The target is the thioredoxin domain of protein disulfide isomerase-like 1-5 from Arabidopsis thaliana.

Target sequence: LQEDRPEQQSEAETVSKAQRIVLELNGDYTKRVIDGNEFVMVLGYAPWCARSAELMPRFAEAATALKEIGSSVLMAKIDGDRYSKIASELEIKGFPTLLLFVNGTSLTYNGGSSAEDIVIWVQKKTG

Starting antibody Fv, numbered sequentially along each chain: VH: QITLKESGPTLVKPTQTLTLTCTVSGFSLTEYLVHWIRQPPGKALEWLGVITSSGNAYYNAAFMSRLTITKDNSKNQVVLTMNNMDPVDTATYYCARISEESLALDYWGQGTLVTVSS VL: DIQMTQSPSSLSASVGDRVTITCKASQDISKYLAWYQQKPGKAPKLLIYDAYTRFTGVPDRFSGSGYGTDFTFTISSLQPEDIATYFCQQYFDFPWTFGQGTKLEIK

The two are predicted to dock like this:
Amino acid sequence: LQEDRPEQQSEAETVSKAQRIVLELNGDYTKRVIDGNEFVMVLGYAPWCARSAELMPRFAEAATALKEIGSSVLMAKIDGDRYSKIASELEIKGFPTLLLFVNGTSLTYNGGSSAEDIVIWVQKKTG
Amino acid sequence: QITLKESGPTLVKPTQTLTLTCTVSGFSLTEYLVHWIRQPPGKALEWLGVITSSGNAYYNAAFMSRLTITKDNSKNQVVLTMNNMDPVDTATYYCARISEESLALDYWGQGTLVTVSS
Amino acid sequence: DIQMTQSPSSLSASVGDRVTITCKASQDISKYLAWYQQKPGKAPKLLIYDAYTRFTGVPDRFSGSGYGTDFTFTISSLQPEDIATYFCQQYFDFPWTFGQGTKLEIK
């Protein structure tokens, strides 16, 4: 296995500082993370999904911006194909899907794909 | 050497179920996605669906009600099942694998022509 | 569904000619476009992916360009073995969709 795709240089290889603050979830403790934090925004993605790949850097930029303004929101992502059972339980029905969990209850994000759009919406819902 | 080969019946009667098997070699189904695509005579290619390395299947909504894709990793086989065949389903059926590095379909099987007629 | 409109549907050219085929997507697909070559009775072969990257072993006379909705495939100097149908395909979103193809013939 080559480590990452050459043309995309995987998000891990060309990771901006922003991508390092997005928590990668797995099926083992996803529920604990969601239930243990007041605000968790989850990006349900698949590594083979081009739309997810386009959104990921903007989600990471949003995470950086939210941290810089002191937001308490935990920004996280989950591979919903690999962890399809937990993704289904979270109502991640396609890729990408953005959900904000407020004390464990989800709100679906249906806004624009820019980091700014995400930040504005998250601030409105958490603020 | 990476190969994919489609096998199954070449003639199917209307309303019957088509079962095609894609046998792969040179790569593992636990690492690569396999897609099914068909080409009706003289027409554009149509994407049918994919089975992922994790074993989940995703389908073109136009075929979703009658299409099932499964795999057996140990046998290196991906199986397409399409119910209620109709003459408009006459096409060459291909399996192809996704390039992990490009998301494009880098290797295709030779294809098998399936004719649906009385 | 993302519609891929390819033009021309067919063309004839002489050996040595520059050949250009275009593909238009009905919505922004970023770079996620591939070009394939299909010879009669044969499976498609990948030539170009991510709009402009040549697949391994593909001669450098084949190239692609474009981003968003408008894409171009070029053969810089047509060779006799390039007789085939060429088609584009988007892989930005499901269902994956293909252009109808361009049949290329040698005069």
């Amino acid at each position: 296995l080559q480590e990452d795709r050459p043309e995309q240089q995987s998000e891990a290889e060309t990771v901006s500082k922003a991508q390092r603050i997005v928590l990668e979830l797995n099926g083992d403790y996803t529920k604990r993370v969601i239930d243990g934090n007041e605000f968790v925004m989850v990006l349900g993605y698949a590594p083979w999904c081009a739309r997810s790949a386009e959104l990921m850097p903007r989600f990471a930029e949003a995470a950086t911006a939210l941290k810089e303004i002191g937001s308490s929101v935990l920004m996280a992502k989950i591979d919903g194909d690999r962890y399809s059972k937990i993704a289904s339980e979270l109502e991640i029905k396609g890729f990408p899907t953005l959900l904000l969990f407020v004390n464990g209850t989800s709100l679906t994000y249906n806004g624009g794909s820019s980091a700014e759009d995400i930040v504005i919406w998250v601030q409105k819902k958490t603020g | 050497q990476i190969t994919l080969k489609e096998s199954g019946p070449t003639l199917v009667k209307p309303t019957q179920t088509l079962t095609l098997t894609c046998t792969v070699s040179g790569f593992s189904l636990t690492e690569y996605l396999v897609h099914w695509i068909r080409q009706p005579p003289g027409k554009a290619l149509e994407w049918l669906g994919v089975i992922t390395s994790s074993g989940n299947a995703y389908y073109n909504a136009a075929f979703m009600s009658r299409l099932t894709i499964t795999k057996d990793n140990s046998k290196n086989q991906v199986v397409l099942t399409m119910n209620n065949m109709d003459p408009v389903d006459t096409a060459t059926y291909y399996c192809a694998r996704i390039s992990e590095e490009s998301l494009a379909l880098d290797y295709w099987g030779q294809g098998t022509l399936v004719t649906v007629s009385s | 569904d993302i519609q891929m409109t390819q033009s021309p549907s067919s063309l004839s050219a002489s050996v040595g000619d520059r050949v250009t085929i275009t593909c238009k997507a009905s919505q922004d697909i970023s770079k996620y476009l591939a070009w394939y070559q299909q010879k009669p009775g044969k499976a498609p072969k990948l030539l170009i992916y991510d709009a402009y990257t040549r697949f391994t072993g593909v001669p450098d006379r084949f190239s692609g360009s474009g981003y968003g909705t408008d894409f171009t495939f070029t053969i810089s100097s047509l060779q006799p073995e390039d007789i085939a149908t060429y088609f584009c395909q988007q892989y930005f979103d499901f269902p994956w969709t293909f252009g109808q193809g361009t049949k290329l013939e040698i005069k």

Every structure and every change in binding here is computed, not measured.

The first candidate makes two light-chain mutations, Y to R at position 32 and D to P at position 93, and against the starting design it likely loses heavily on binding. Light Y32 lies against target A50 and E54 and hydrogen-bonds to E54, while light D93 forms a salt bridge with target R51. The mutant cannot be placed reliably on the target. Giving up the ring and the salt bridge together is a plausible cause, but neither mutation can be blamed alone.

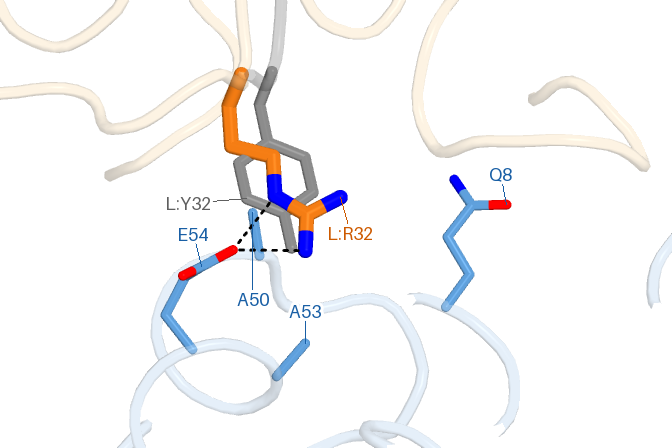
Light Y to R at position 32, with the old side chain gray, the new one orange, and target Q8, A50, A53 and E54 blue. In every panel, a dashed line is a polar contact in that particular model; the text follows the consensus of the predictions, so the two can differ.

Per the model, light S to A at position 30 probably leaves affinity about where it is. The serine hydrogen-bonds to target E54, and alanine, with no hydroxyl, simply rests against that glutamate. The bond therefore seems to be worth little, and the starting design remains the incumbent.

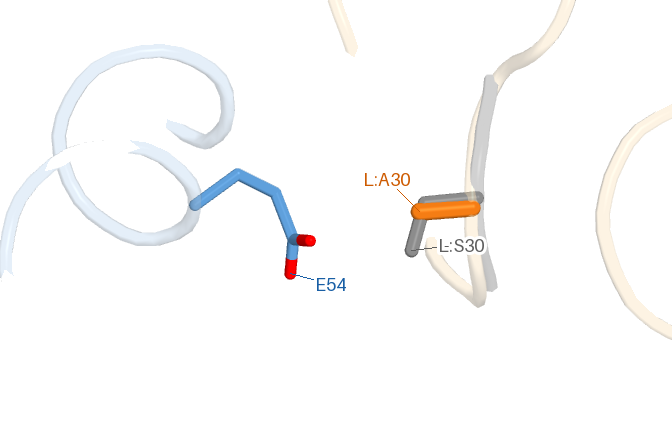
Light S to A at position 30, with target E54.

Two heavy-chain mutations, S to W at position 54 and N to H at position 56, are predicted to yield a binder equivalent to the incumbent. The tryptophan gives up the serine's hydrogen bond to target D81 but lies across both D81 and R82. The histidine keeps the asparagine's bonding to target D81, backbone included, and adds a bond to target S84. Gains and losses may cancel, or both mutations may be neutral. Neither is kept.

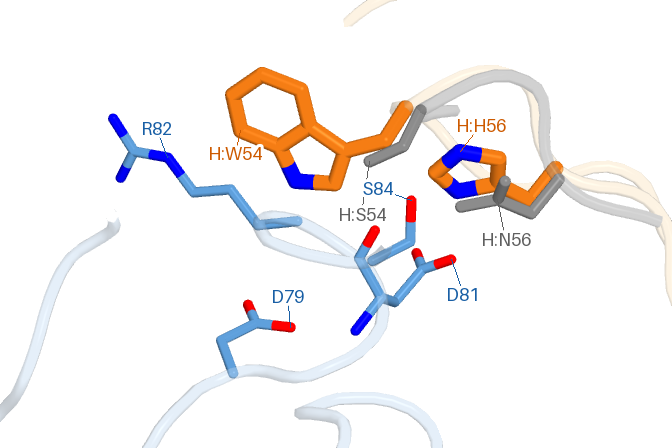
Heavy S to W at position 54 and N to H at position 56, with target D79, D81, R82 and S84.

Pairing light K to Q at position 31 with light Y to H at position 32 likely loses to the incumbent on binding. Light K31 has no stable contact, and the glutamine only grazes target E54. The histidine reproduces the tyrosine's contacts with target A50 and E54, and light F92 even gains a backbone hydrogen bond with target R51. These contacts do not explain the loss.

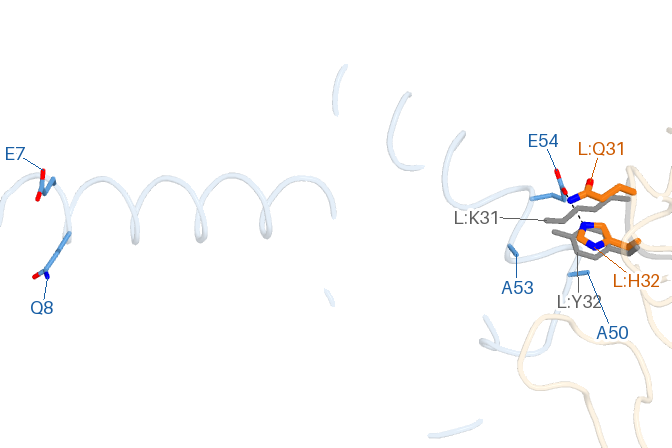
Light K to Q at position 31 and Y to H at position 32, with target E7, Q8, A50, A53 and E54.

Heavy T to S at position 52 probably boosts affinity, according to the model. In CDR-H2, the threonine presses against target W48 and D81 and hydrogen-bonds to D81. Serine keeps the bond without that packing. The hydroxyl appears to be the useful part, and the threonine's methyl group may crowd a tight spot. This candidate becomes the incumbent.

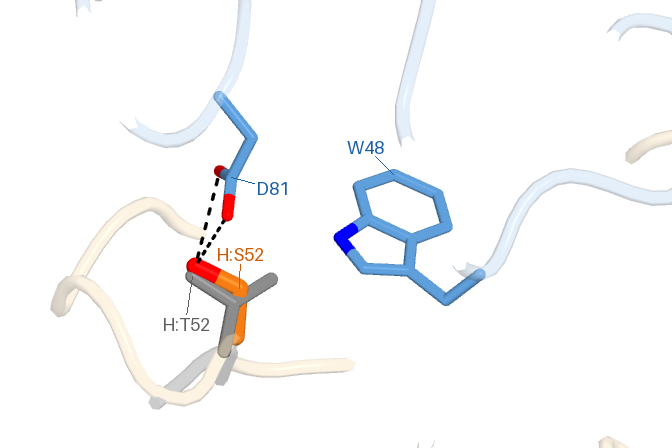
Heavy T to S at position 52, with target W48 and D81.

Applied to this binder, heavy N to D at position 56 is expected to yield a far looser complex. The asparagine hydrogen-bonds to target D81, including its backbone, whereas the mutant has no dependable modelled orientation. Aspartate has nearly the same shape, but it lacks the amide donor and would bring a negative charge up to another carboxylate, which probably turns attraction into repulsion.

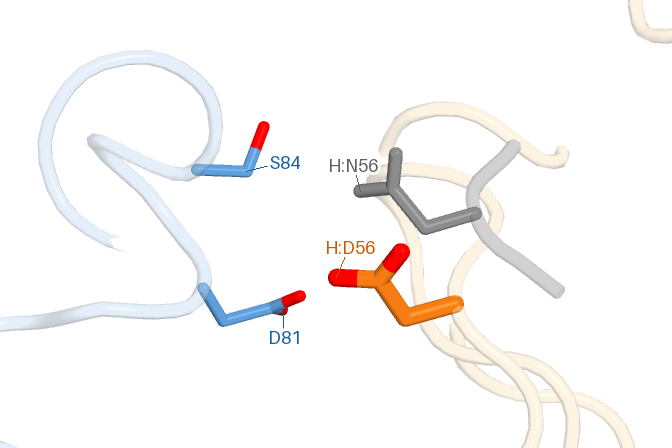
Heavy N to D at position 56, with target D81 and S84.

Against the incumbent, heavy Y to W at position 58 likely loses on binding. This CDR-H2 tyrosine sits against target W48, D81 and F95 and hydrogen-bonds to D81. Tryptophan still meets the two aromatic residues but loses D81 altogether. The site seems to favor a ring that also carries a well-placed hydroxyl.

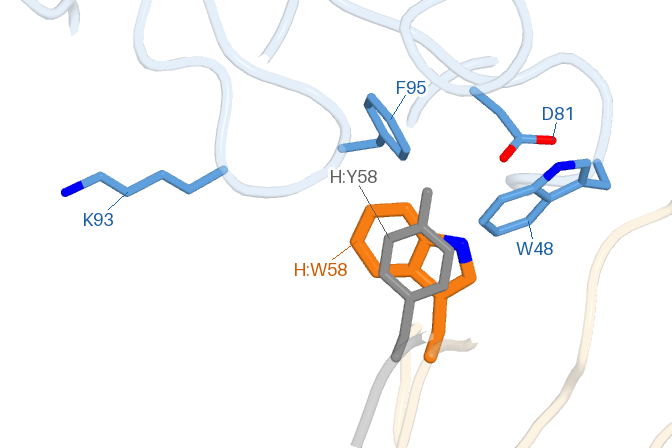
Heavy Y to W at position 58, with target W48, D81, K93 and F95.

In the model, light F to I at position 92 probably lowers affinity. The CDR-L3 phenylalanine lies against target R51, and isoleucine keeps that contact while also reaching target A50. Touching another residue is evidently not enough. One possibility is that a flat ring suits the arginine better than a branched aliphatic group does.

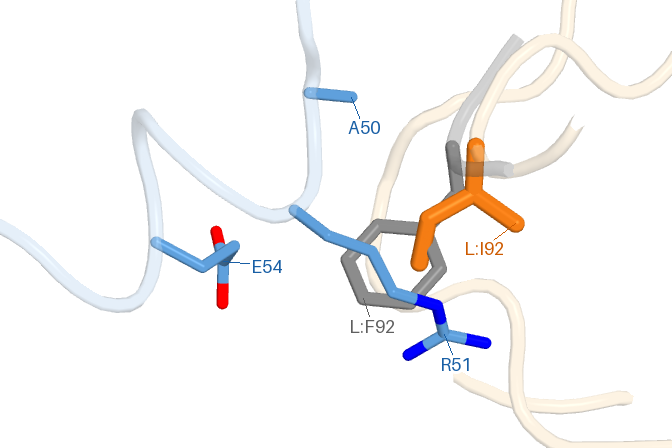
Light F to I at position 92, with target A50, R51 and E54.

Heavy S to G at position 52, together with light S to R at position 30, is predicted to yield a much looser binder. Heavy S52 hydrogen-bonds to target D81, while light S30 only brushes target E54 in the incumbent. The modelled complex is too uncertain to show new contacts. Glycine removes the hydroxyl and may loosen the loop, and arginine adds bulk and charge, so either could be responsible.

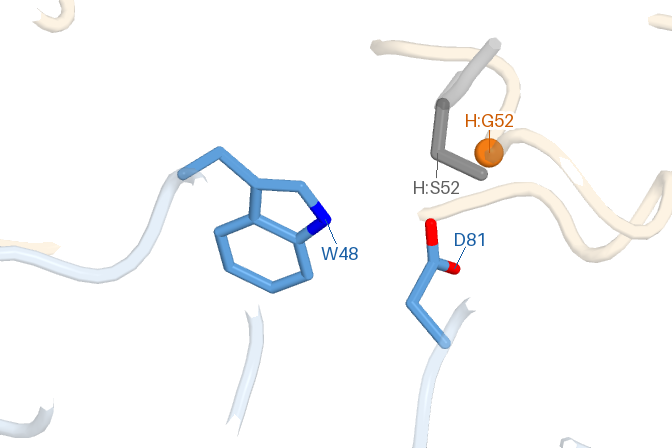
Heavy S to G at position 52, with target W48 and D81.

Heavy Y to K at position 58 likely loses on binding by a wide margin. The tyrosine links target W48, F95 and D81, and with lysine no trustworthy arrangement of the complex emerges. Lysine could in principle pair with D81, but a flexible charged chain is presumably a poor substitute for a ring beside two aromatic residues.

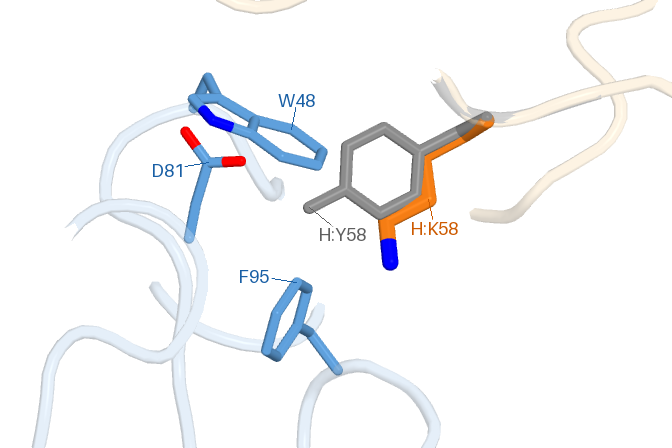
Heavy Y to K at position 58, the variant laid onto the earlier design's pose, with target W48, D81 and F95.

Per the model, heavy Y to M at position 58 probably lowers affinity sharply. Methionine retains contact with target W48 but loses both F95 and the hydrogen bond to D81. Hydrophobicity alone thus seems insufficient. Since tryptophan costs less than either methionine or lysine, the aromatic ring looks like the main requirement, with the hydroxyl a further benefit.

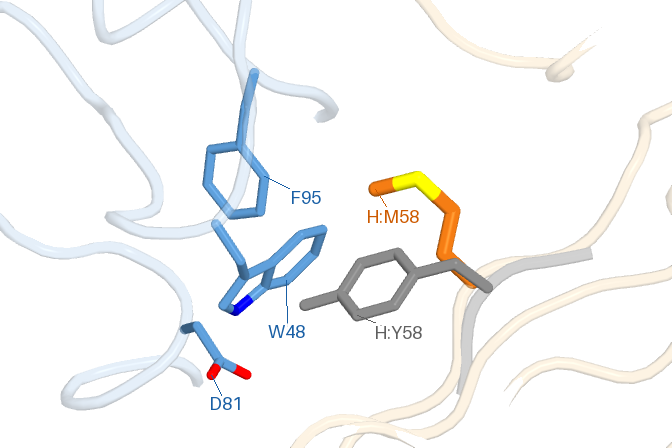
Heavy Y to M at position 58, with target W48, D81 and F95.

Light Y to G at position 32, combined with light F to I at position 94, is expected to yield a far looser binder. In the incumbent, light Y32 engages target A50 and E54, and light F94 leans on target W48. Neither replacement holds a lasting contact. The loss of aromatic surface in two places probably explains the result, although the share of each is unknown.

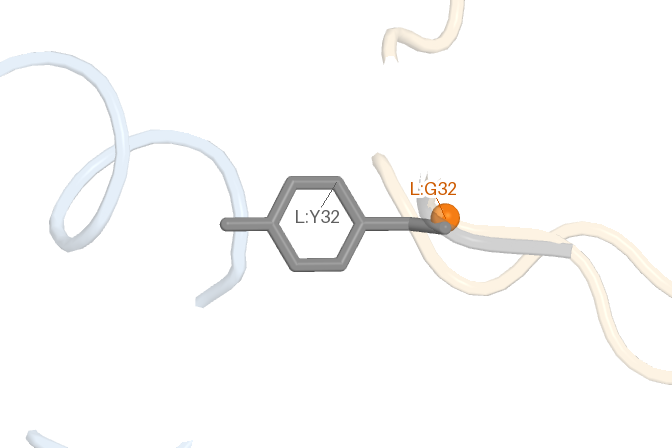
Light Y to G at position 32, the old binder laid onto the new pose, with no target residue close enough to be drawn.

Against the incumbent, heavy S to Y at position 54 likely wins on binding. The serine touches and hydrogen-bonds to target D81, and tyrosine trades that bond for contact spanning D81 and R82. The broader surface appears to be worth more. Tryptophan reaches the same residues without a gain, but it is a different ring and comes paired with a mutation at heavy position 56. Heavy Y54 is carried forward alongside S52.

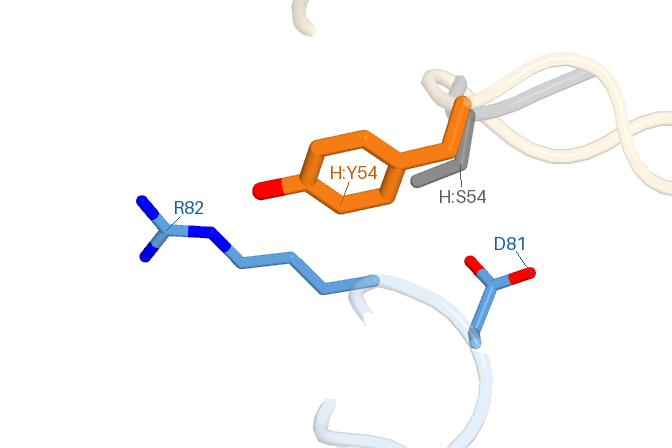
Heavy S to Y at position 54, with target D81 and R82.

Two CDR-H3 mutations, heavy I to Q at position 98 and heavy S to I at position 102, probably raise the modelled affinity. Heavy I98 only skims target W48, whereas glutamine hydrogen-bonds to its backbone. Position 102 makes no persistent contact before or after. Elsewhere, heavy E100 settles against target P47 and W48, and heavy Y58 loses its packing against target D81 while keeping the hydrogen bond. The new backbone bond is an attractive explanation, but either mutation could be reshaping the loop, so credit belongs to the pair. Both join the incumbent.

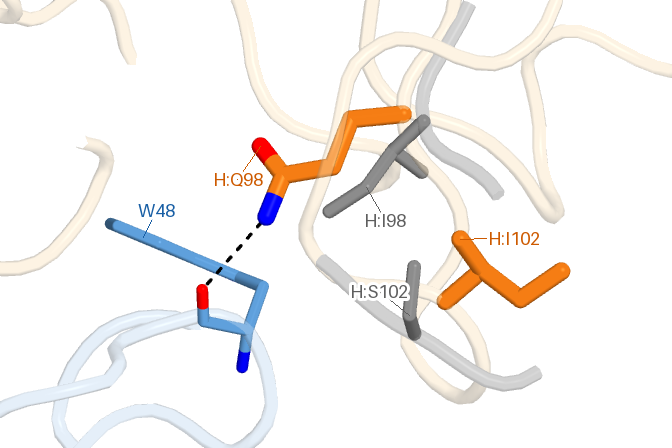
Heavy I to Q at position 98 and S to I at position 102, with target W48.

Applied to this binder, heavy S to R at position 52 is predicted to loosen binding greatly. The serine now touches target W48 as well as bonding to D81. Arginine contacts both and forms a salt bridge with D81, but heavy N56 and Y58 lose their hydrogen bonds to that aspartate. The long side chain seems to gain its salt bridge by displacing its neighbors, consistent with a site where even threonine may be too bulky.

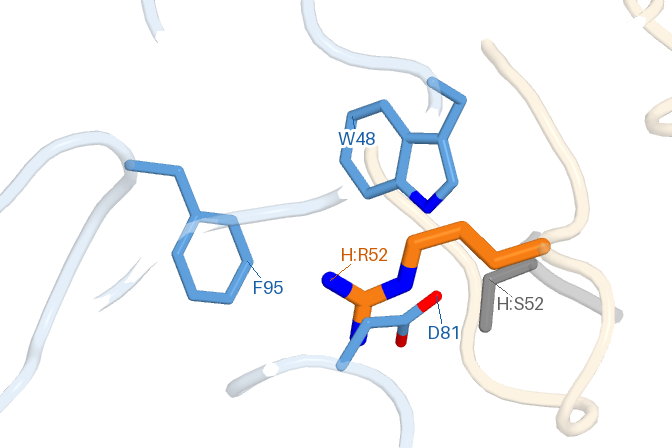
Heavy S to R at position 52, with target W48, D81 and F95.

Heavy E to D at position 100, with light L to V at position 33, likely ties the incumbent on binding. The shorter aspartate loses the glutamate's contacts with target P47 and W48, and light position 33 has no regular contact with the target in either form. Unless the two mutations offset each other, those glutamate contacts contribute little. The incumbent stays.

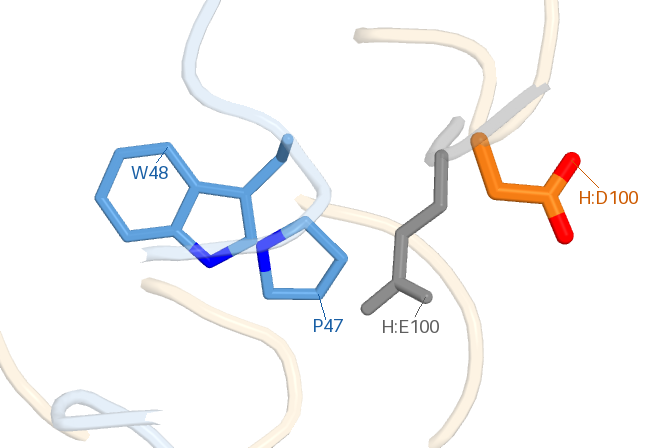
Heavy E to D at position 100, with target P47 and W48.

The best design overall carries four mutations, all in the heavy chain: T to S at position 52, S to Y at position 54, I to Q at position 98 and S to I at position 102. It is predicted to bind far better than the start, and its interface is modelled with confidence.

Final design: VH: QITLKESGPTLVKPTQTLTLTCTVSGFSLTEYLVHWIRQPPGKALEWLGVISSYGNAYYNAAFMSRLTITKDNSKNQVVLTMNNMDPVDTATYYCARQSEEILALDYWGQGTLVTVSS VL: DIQMTQSPSSLSASVGDRVTITCKASQDISKYLAWYQQKPGKAPKLLIYDAYTRFTGVPDRFSGSGYGTDFTFTISSLQPEDIATYFCQQYFDFPWTFGQGTKLEIK

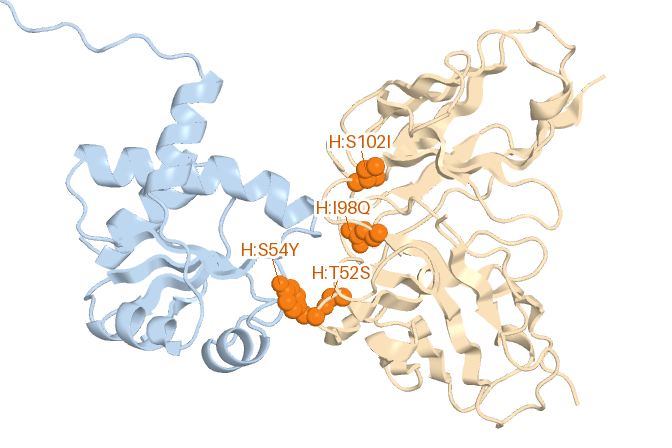
The whole final complex, with the target pale blue, the binder pale orange, and side chains that differ from the start as orange spheres.

The predictions favor a binder organized around target W48 and D81. At D81 they prefer a cluster of neutral hydrogen-bond donors: a small serine at heavy 52, an asparagine at heavy 56, where histidine may also serve, and a tyrosine at heavy 58, whose ring also meets target W48 and F95. A tyrosine at heavy 54 extends this patch to target R82. Heavy L33, heavy L103 and light F94 give W48 hydrophobic neighbors, and heavy Q98, favored in combination with I102, bonds to its backbone.

Along the target helix bearing A50, R51 and E54, the predictions favor keeping the aromatic light Y32 and F92 and the acidic light D93, although only F92 is tested alone. Light 30 tolerates alanine, and heavy 100 appears to tolerate aspartate. The things to avoid are a negative charge at heavy 56, bulk at heavy 52, a nonaromatic side chain at heavy 58, and stripping rings from the light-chain contact surface. Even a new salt bridge is disfavored when it costs the hydrogen bonds already surrounding target D81.